# A Nanobody Against MPRIP, One Replacement at a Time

A glutamate in a loop of human myosin phosphatase Rho-interacting protein (MPRIP) is the most distinctive residue of this site: the starting nanobody surrounds it with hydrogen-bonding groups and tyrosine rings. Every structure and every effect on binding described here comes from a computer prediction, and none has been measured.

Target sequence: KPIYGGWLLLAPDGTDFDNPVHRSRKWQRRFFILYEHGLLRYALDEMPTTLPQGTINMNQCTDVVDGEGRTGQKFSLCILTPEKEHFIRAETKEIVSGWLEMLMVYPR

Starting nanobody: EVQLVESGGGLVQPGGSLRLSCAASGFRFSNYTMAWYRQAPGKGRELVARIYSGYSTYYADSVKGRFTISRDNAKNTLYLQMNSLRPEDTAVYYCAAKLYSGRIDKTEDAYDYWGQGTLVTVSS

Predicted starting complex, target first:
Amino acid sequence: KPIYGGWLLLAPDGTDFDNPVHRSRKWQRRFFILYEHGLLRYALDEMPTTLPQGTINMNQCTDVVDGEGRTGQKFSLCILTPEKEHFIRAETKEIVSGWLEMLMVYPR
Amino acid sequence: EVQLVESGGGLVQPGGSLRLSCAASGFRFSNYTMAWYRQAPGKGRELVARIYSGYSTYYADSVKGRFTISRDNAKNTLYLQMNSLRPEDTAVYYCAAKLYSGRIDKTEDAYDYWGQGTLVTVSS
């Protein structure tokens, strides 16, 4: 049961912002859907049946923090899981603030 | 200012074809789900077809196989190709736009913007 959604930019998997080569990588436009049971999935368009490009299990999330220090980008968040870090970016402060509010309930 | 302006309606005989256009301005067209709705006299407004920003489509059963929705994101224009028209397709056709953003669990899938409509009459 989806509860929140919207377009975000996602850094490519494995991006290391301390590596200059990685910092030039193009962020990927994805439509994110947060489901009530804690699955955060993203896909190439907003249709719920579109095959997802990937998922983030928010129930395993250890922290959601401001991403600007790591990414150099305004309106960015870092979603930390045991397996990897996910970096997302919104177009406006309002959008990123709404996402932060929704996602912050999962750590701990 | 957001505008959606439909054109292409008119009088056509059964079995004929029409192509509707909807010119959009005032918002980032490529992020929006776009749709055609129609309303026949004395009836409620009904979905005809929807096209997502990634070009996936949905059609009402009553028009499937006869109508084709398409979009040109470079021209900010939505289209509806209507073939094999029937008298029951007579209606005012509306262009609508929706950005899916924010909470969606309260779920009235109301579209954010609507055009003024273009009349299609299918009659002998």
């Amino acid at each position: 049961k989806p509860i929140y959604g919207g377009w975000l930019l996602l850094a490519p998997d494995g991006t290391d912002f301390d590596n200059p080569v990685h910092r030039s990588r193009k962020w990927q436009r994805r439509f994110f859907i947060l489901y009530e049971h804690g699955l955060l999935r993203y896909a190439l368009d907003e249709m719920p049946t579109t095959l997802p490009q990937g998922t983030i299990n928010m129930n395993q999330c250890t922290d959601v923090v401001d991403g600007e220090g790591r990414t150099g980008q305004k309106f960015s968040l870092c979603i930390l899981t045991p397996e990897k870090e996910h970096f997302i970016r919104a177009e406006t402060k309002e959008i990123v603030s709404g996402w932060l509010e929704m996602l912050m309930v999962y750590p701990r | 200012e957001v505008q959606l302006v439909e054109s292409g309606g008119g009088l056509v005989q059964p079995g004929g074809s029409l192509r509707l256009s909807c010119a959009a301005s005032g918002f980032r067209f490529s992020n929006y789900t776009m749709a055609w709705y129609r309303q026949a006299p004395g009836k409620g407004r009904e979905l005809v077809a929807r096209i997502y920003s990634g070009y996936s489509t949905y059609y009402a059963d009553s028009v499937k196989g006869r109508f084709t929705i398409s979009r040109d994101n470079a021209k900010n224009t939505l289209y509806l190709q209507m073939n094999s028209l029937r008298p029951e397709d007579t209606a005012v056709y509306y262009c609508a736009a929706k950005l899916y953003s924010g909470r969606i669990d309260k779920t009235e899938d109301a579209y954010d913007y609507w055009g003024q409509g273009t009349l299609v009459t299918v009659s002998s």

Numbering is sequential along each chain and follows no antibody scheme. The glutamate is the target's Glu46, which forms hydrogen bonds with the binder's Thr33 and Ser53 and lies against its Tyr52 and Tyr100. Of the nanobody's three binding loops, CDR1 also reaches the target's Trp7, CDR2 meets Met47, and CDR3 pairs backbone to backbone with the strand carrying Ile3 and Gly5. The starting nanobody serves as the working design until a variant improves on it.

## Arginine 103 to tyrosine

The binder's Arg103, in CDR3, rests against the target's Tyr4. With tyrosine in its place, computed binding stays about level, and arginine is retained.

The ring keeps the Tyr4 contact and reaches the target's Met102. Elsewhere, CDR1 gains contacts with the target's Arg29 and Glu91, while binder Ser56 leaves Met47. Together these shifts bring no clear advantage.

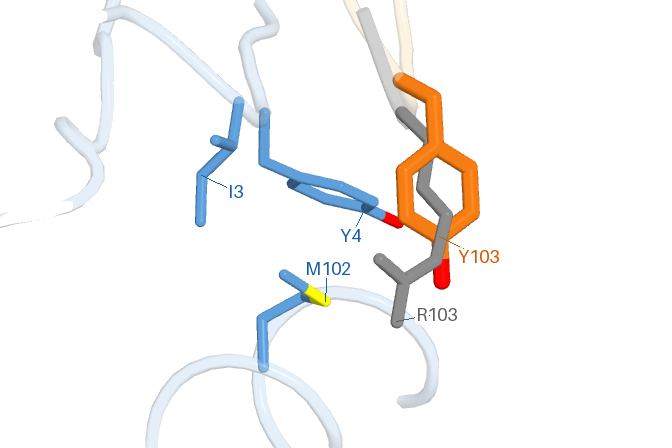
Arginine 103 (gray) to tyrosine (orange), with the target's Ile3, Tyr4 and Met102 in blue. Dashes in these pictures mark polar contacts in a single prediction; some don't hold up in repeat predictions, and the text doesn't count them.

## Lysine 106 to leucine

Further along CDR3, Lys106 has no consistent partner on the target. Replacing it with leucine is predicted to be harmless but no help, so the working design is unchanged. The variant cannot be placed reliably on the target, which leaves its contacts unknown.

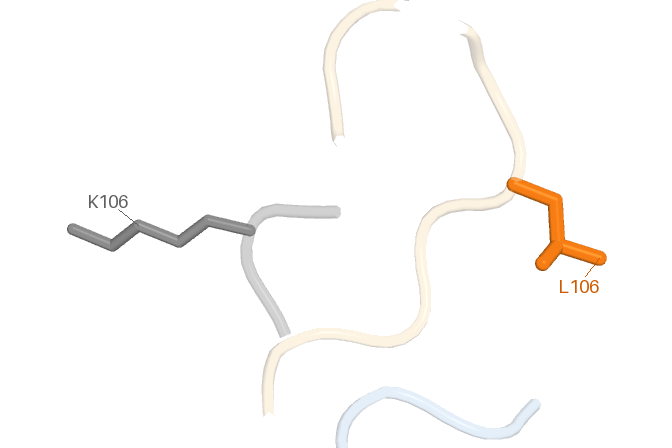
Lysine 106 to leucine, with the old binder laid onto the new pose and no target residue near enough to draw.

## Lysine 106 to methionine

This trial changes the same unengaged lysine to methionine. Computed binding goes up, and Met106 enters the working design.

The methionine lies against Pro48 in a target loop, although binder Ile104 stops packing against the target's Ile3. A flexible, unbranched, nonpolar chain may settle on the proline ring more easily than charged lysine or branched leucine.

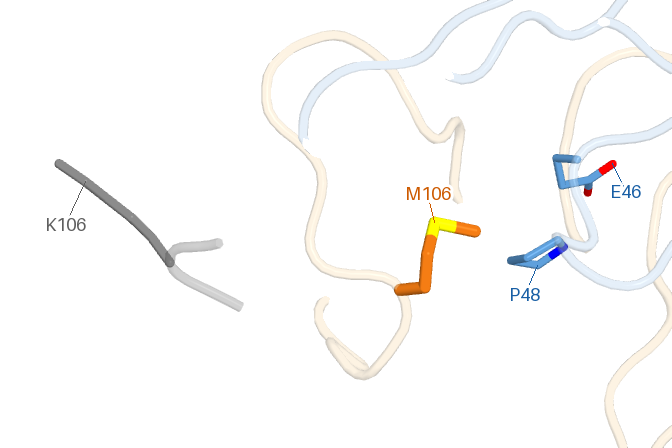
Lysine 106 to methionine beside the target's Glu46 and Pro48, with the old binder laid onto the new pose.

## Tyrosine 100 to glutamine

Tyr100 of CDR3 lies against the target's Phe31 and Glu46. The glutamine variant is a poorer predicted binder and is set aside.

Its position on the target is uncertain. The likely cost is the loss of a broad aromatic surface that spans a strand residue and a loop residue.

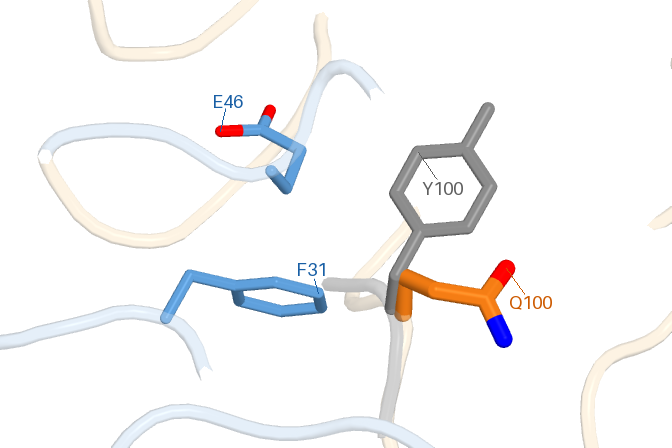
Tyrosine 100 to glutamine, with the target's Phe31 and Glu46.

## Serine 101 to valine

The neighboring Ser101 only grazes the target's strand at Gly5 and Gly6. When it becomes valine, computed binding goes down sharply, and serine stays.

No dependable arrangement of the complex emerges to explain the drop. Glycines leave the strand's polar backbone accessible, and a wholly nonpolar side chain might cover it without offering a hydrogen bond.

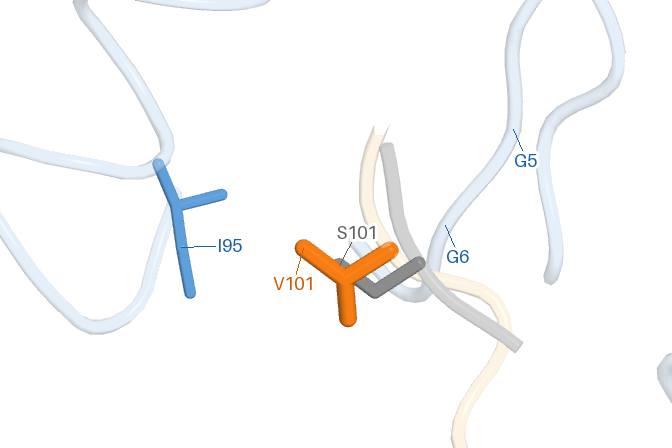
Serine 101 to valine, with the target's Gly5, Gly6 and Ile95.

## Serine 101 to threonine

Threonine now replaces the serine beside the target's Gly5 and Gly6. The replacement is predicted to be neutral and is not carried forward.

Threonine brushes the glycines as lightly as serine does. It has nearly the shape of valine but keeps a hydroxyl, which suggests that valine's penalty owes more to lost polarity than to branching.

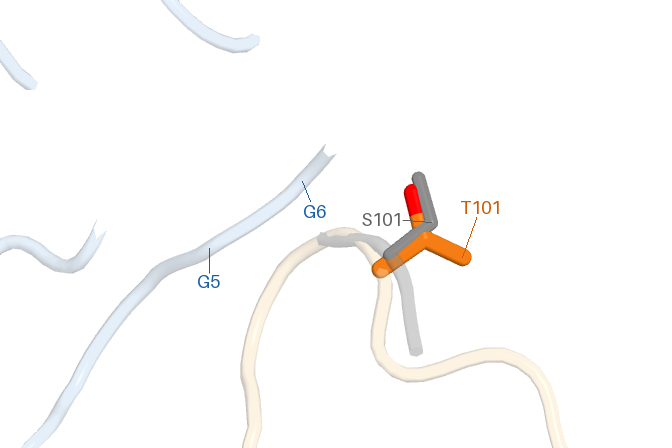
Serine 101 to threonine, with the target's Gly5 and Gly6.

## Serine 101 to glutamine

Ser101, with its faint contact to the glycine pair, is changed to glutamine. The result is a better predicted binder, which becomes the working design.

Gln101 forms a hydrogen bond to the backbone of the target's Gly5 and touches Ile95 in a helix. Binder Ser30 also gains a backbone hydrogen bond with the target's Arg29. Glutamine probably suits this spot by combining a polar tip with a reach that serine and threonine lack.

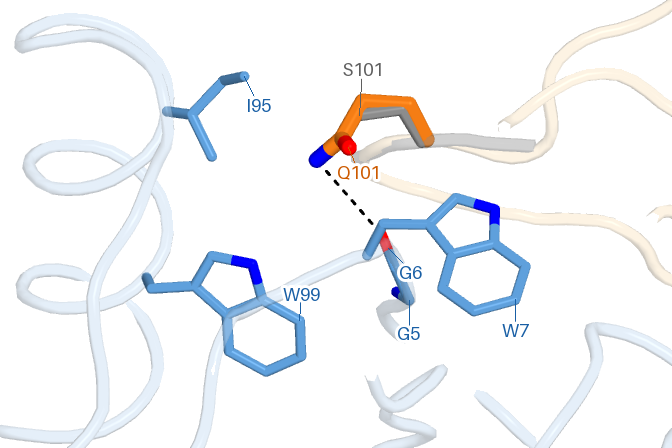
Serine 101 to glutamine, with the target's Gly5, Gly6, Trp7, Ile95 and Trp99.

## Arginine 28 to asparagine

In the working design, Arg28 of CDR1 lies against the target's Glu91 and forms a salt bridge with it. Asparagine leaves computed binding much as it is, so arginine remains.

Asn28 scarcely reaches Glu91. The Ser30 bond disappears, as does a contact between binder Met106 and target Pro2, while binder Ile104 picks up the target's Ile33. Either the salt bridge contributes little or the new packing offsets the losses.

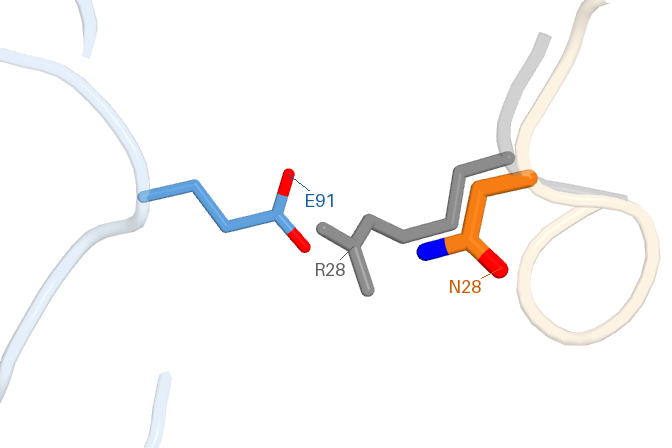
Arginine 28 to asparagine, with the target's Glu91.

## Asparagine 31 to serine

Asn31 of CDR1 sits against the target's Trp7, makes a backbone hydrogen bond with it, and also hydrogen-bonds to the target's Arg29. Serine here gives a comparable predicted binder and is not adopted.

Ser31 preserves all of these interactions, which may explain the tie. Binder Arg28 moves against the like-charged Arg29, the Ser30 bond is lost, and binder Gly54 gains a backbone hydrogen bond with the target's Asp45.

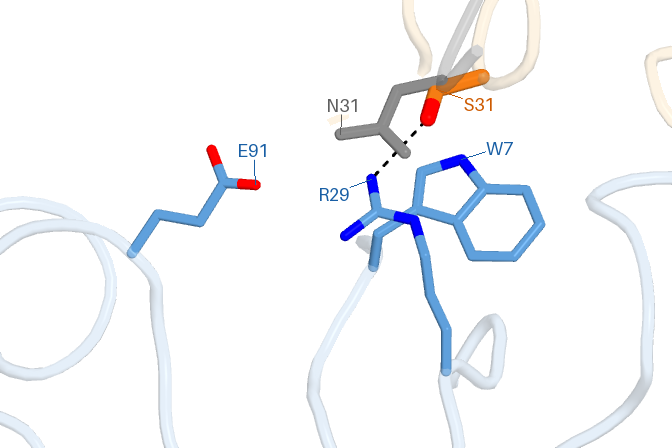
Asparagine 31 to serine, with the target's Trp7, Arg29 and Glu91.

## Asparagine 31 to tyrosine

The same asparagine, partner to the target's Trp7 and Arg29, becomes tyrosine. Computed binding hardly moves, and the working design keeps Asn31.

Tyr31 retains the Trp7 interactions and trades the hydrogen bond to Arg29 for packing, while binder Ile104 gains contact with the target's Pro2. The position appears tolerant of size, perhaps because a backbone bond needs no particular side chain.

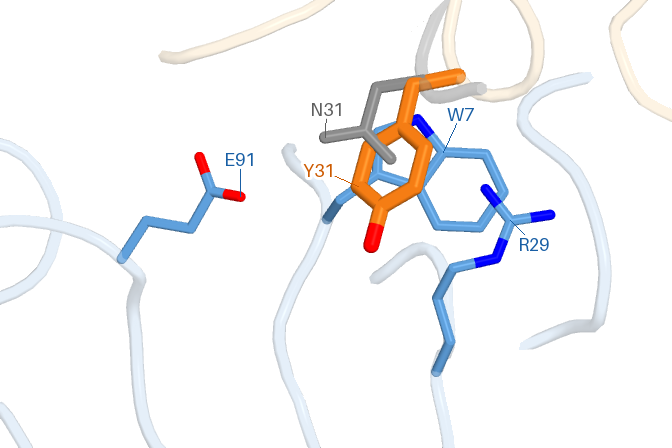
Asparagine 31 to tyrosine, with the target's Trp7, Arg29 and Glu91.

## Asparagine 31 to aspartate

Aspartate replaces Asn31, putting a negative charge where a neutral amide meets the target's Trp7 and Arg29. This replacement is predicted to be helpful and is carried forward.

Asp31 keeps the Trp7 interactions and forms a salt bridge with Arg29. That attraction, unavailable to asparagine, serine or tyrosine, seems to outweigh the closeness of the target's negative Glu91. The bond between binder Gly54 and target Asp45 appears and the Ser30 bond goes, but serine causes the same exchange without benefit, so charge is the likelier explanation.

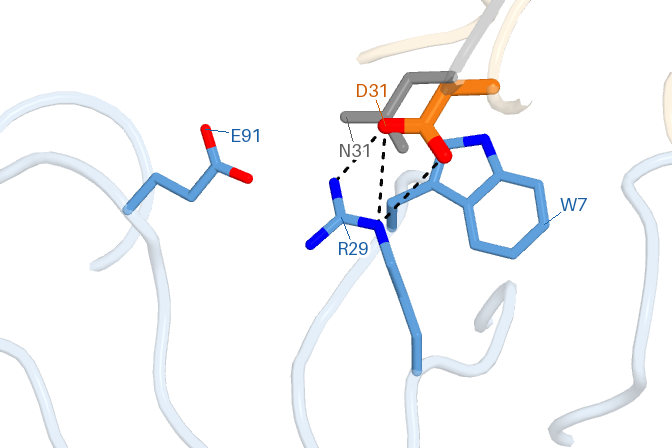
Asparagine 31 to aspartate, with the target's Trp7, Arg29 and Glu91.

## Arginine 103 to glutamine

The binder's Arg103 now touches both Tyr4 and Met102 of the target. Changing it to glutamine makes no clear difference to computed binding, and arginine is kept.

Gln103 only skims the target's Ile3 and Tyr4, while binder Ile104 gains the target's Ile33. Since tyrosine is also tolerated, the side chain at 103 probably matters little.

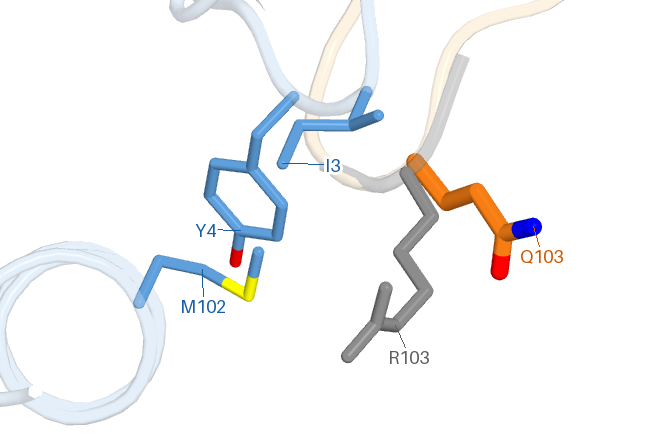
Arginine 103 to glutamine, with the target's Ile3, Tyr4 and Met102.

## Tyrosine 52 to phenylalanine

Tyr52 of CDR2 leans on the target's Glu46 and Met47, and phenylalanine removes only its hydroxyl. Computed binding goes down, so tyrosine stays.

The ring keeps both partners, so its own contacts do not explain the decline. However, binder Gly54 loses its bond to Asp45 and binder Met106 leaves Pro48, hinting that the hydroxyl helps seat the nanobody along this target loop.

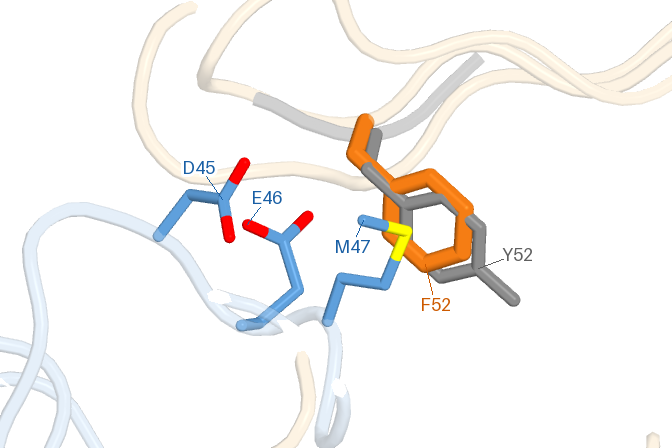
Tyrosine 52 to phenylalanine, with the target's Asp45, Glu46 and Met47.

## Threonine 33 to histidine

Thr33 of CDR1 holds the target's Glu46 through backbone and side-chain hydrogen bonds. Histidine in its place is predicted to be very harmful and is not kept.

The variant has no reliable placement on the target. A plausible inference is that the bulky ring both removes threonine's hydroxyl bond and crowds the glutamate.

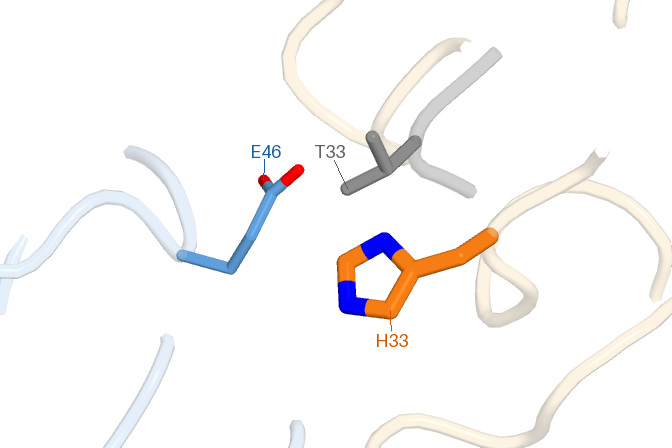
Threonine 33 to histidine, with the target's Glu46.

## The design with Asp31, Gln101 and Met106

The best design of the series combines lysine 106 to methionine, serine 101 to glutamine and asparagine 31 to aspartate. It is a far better predicted binder than the start, although its interface is modelled with only moderate confidence.

Final nanobody: EVQLVESGGGLVQPGGSLRLSCAASGFRFSDYTMAWYRQAPGKGRELVARIYSGYSTYYADSVKGRFTISRDNAKNTLYLQMNSLRPEDTAVYYCAAKLYQGRIDMTEDAYDYWGQGTLVTVSS

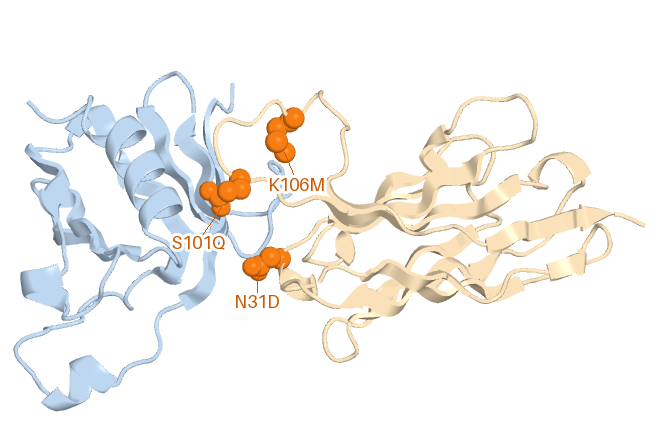
The whole final complex, with the target pale blue, the binder pale orange, and the side chains of Asp31, Gln101 and Met106 as orange spheres.

## What MPRIP wants from a binder

The predictions favor keeping the setting of the target's Glu46 intact, with small hydroxyl residues at binder positions 33 and 53 and tyrosines at 52 and 100. The case for Ser53 rests on contacts alone, as does that for the backbone pairing of binder Gly102 with target Gly5.

Around this core, they favor a long polar side chain at 101 to reach the target's Gly5 backbone and Ile95, a flexible nonpolar one at 106 for its Pro48, and a negative charge at 31 facing its Arg29. Binder positions 28 and 103 tolerate the replacements tried. The choices to avoid, by the same predictions, are a bulky ring such as histidine at 33, nonpolar valine at 101, and the loss of either the ring at 100 or the hydroxyl at 52.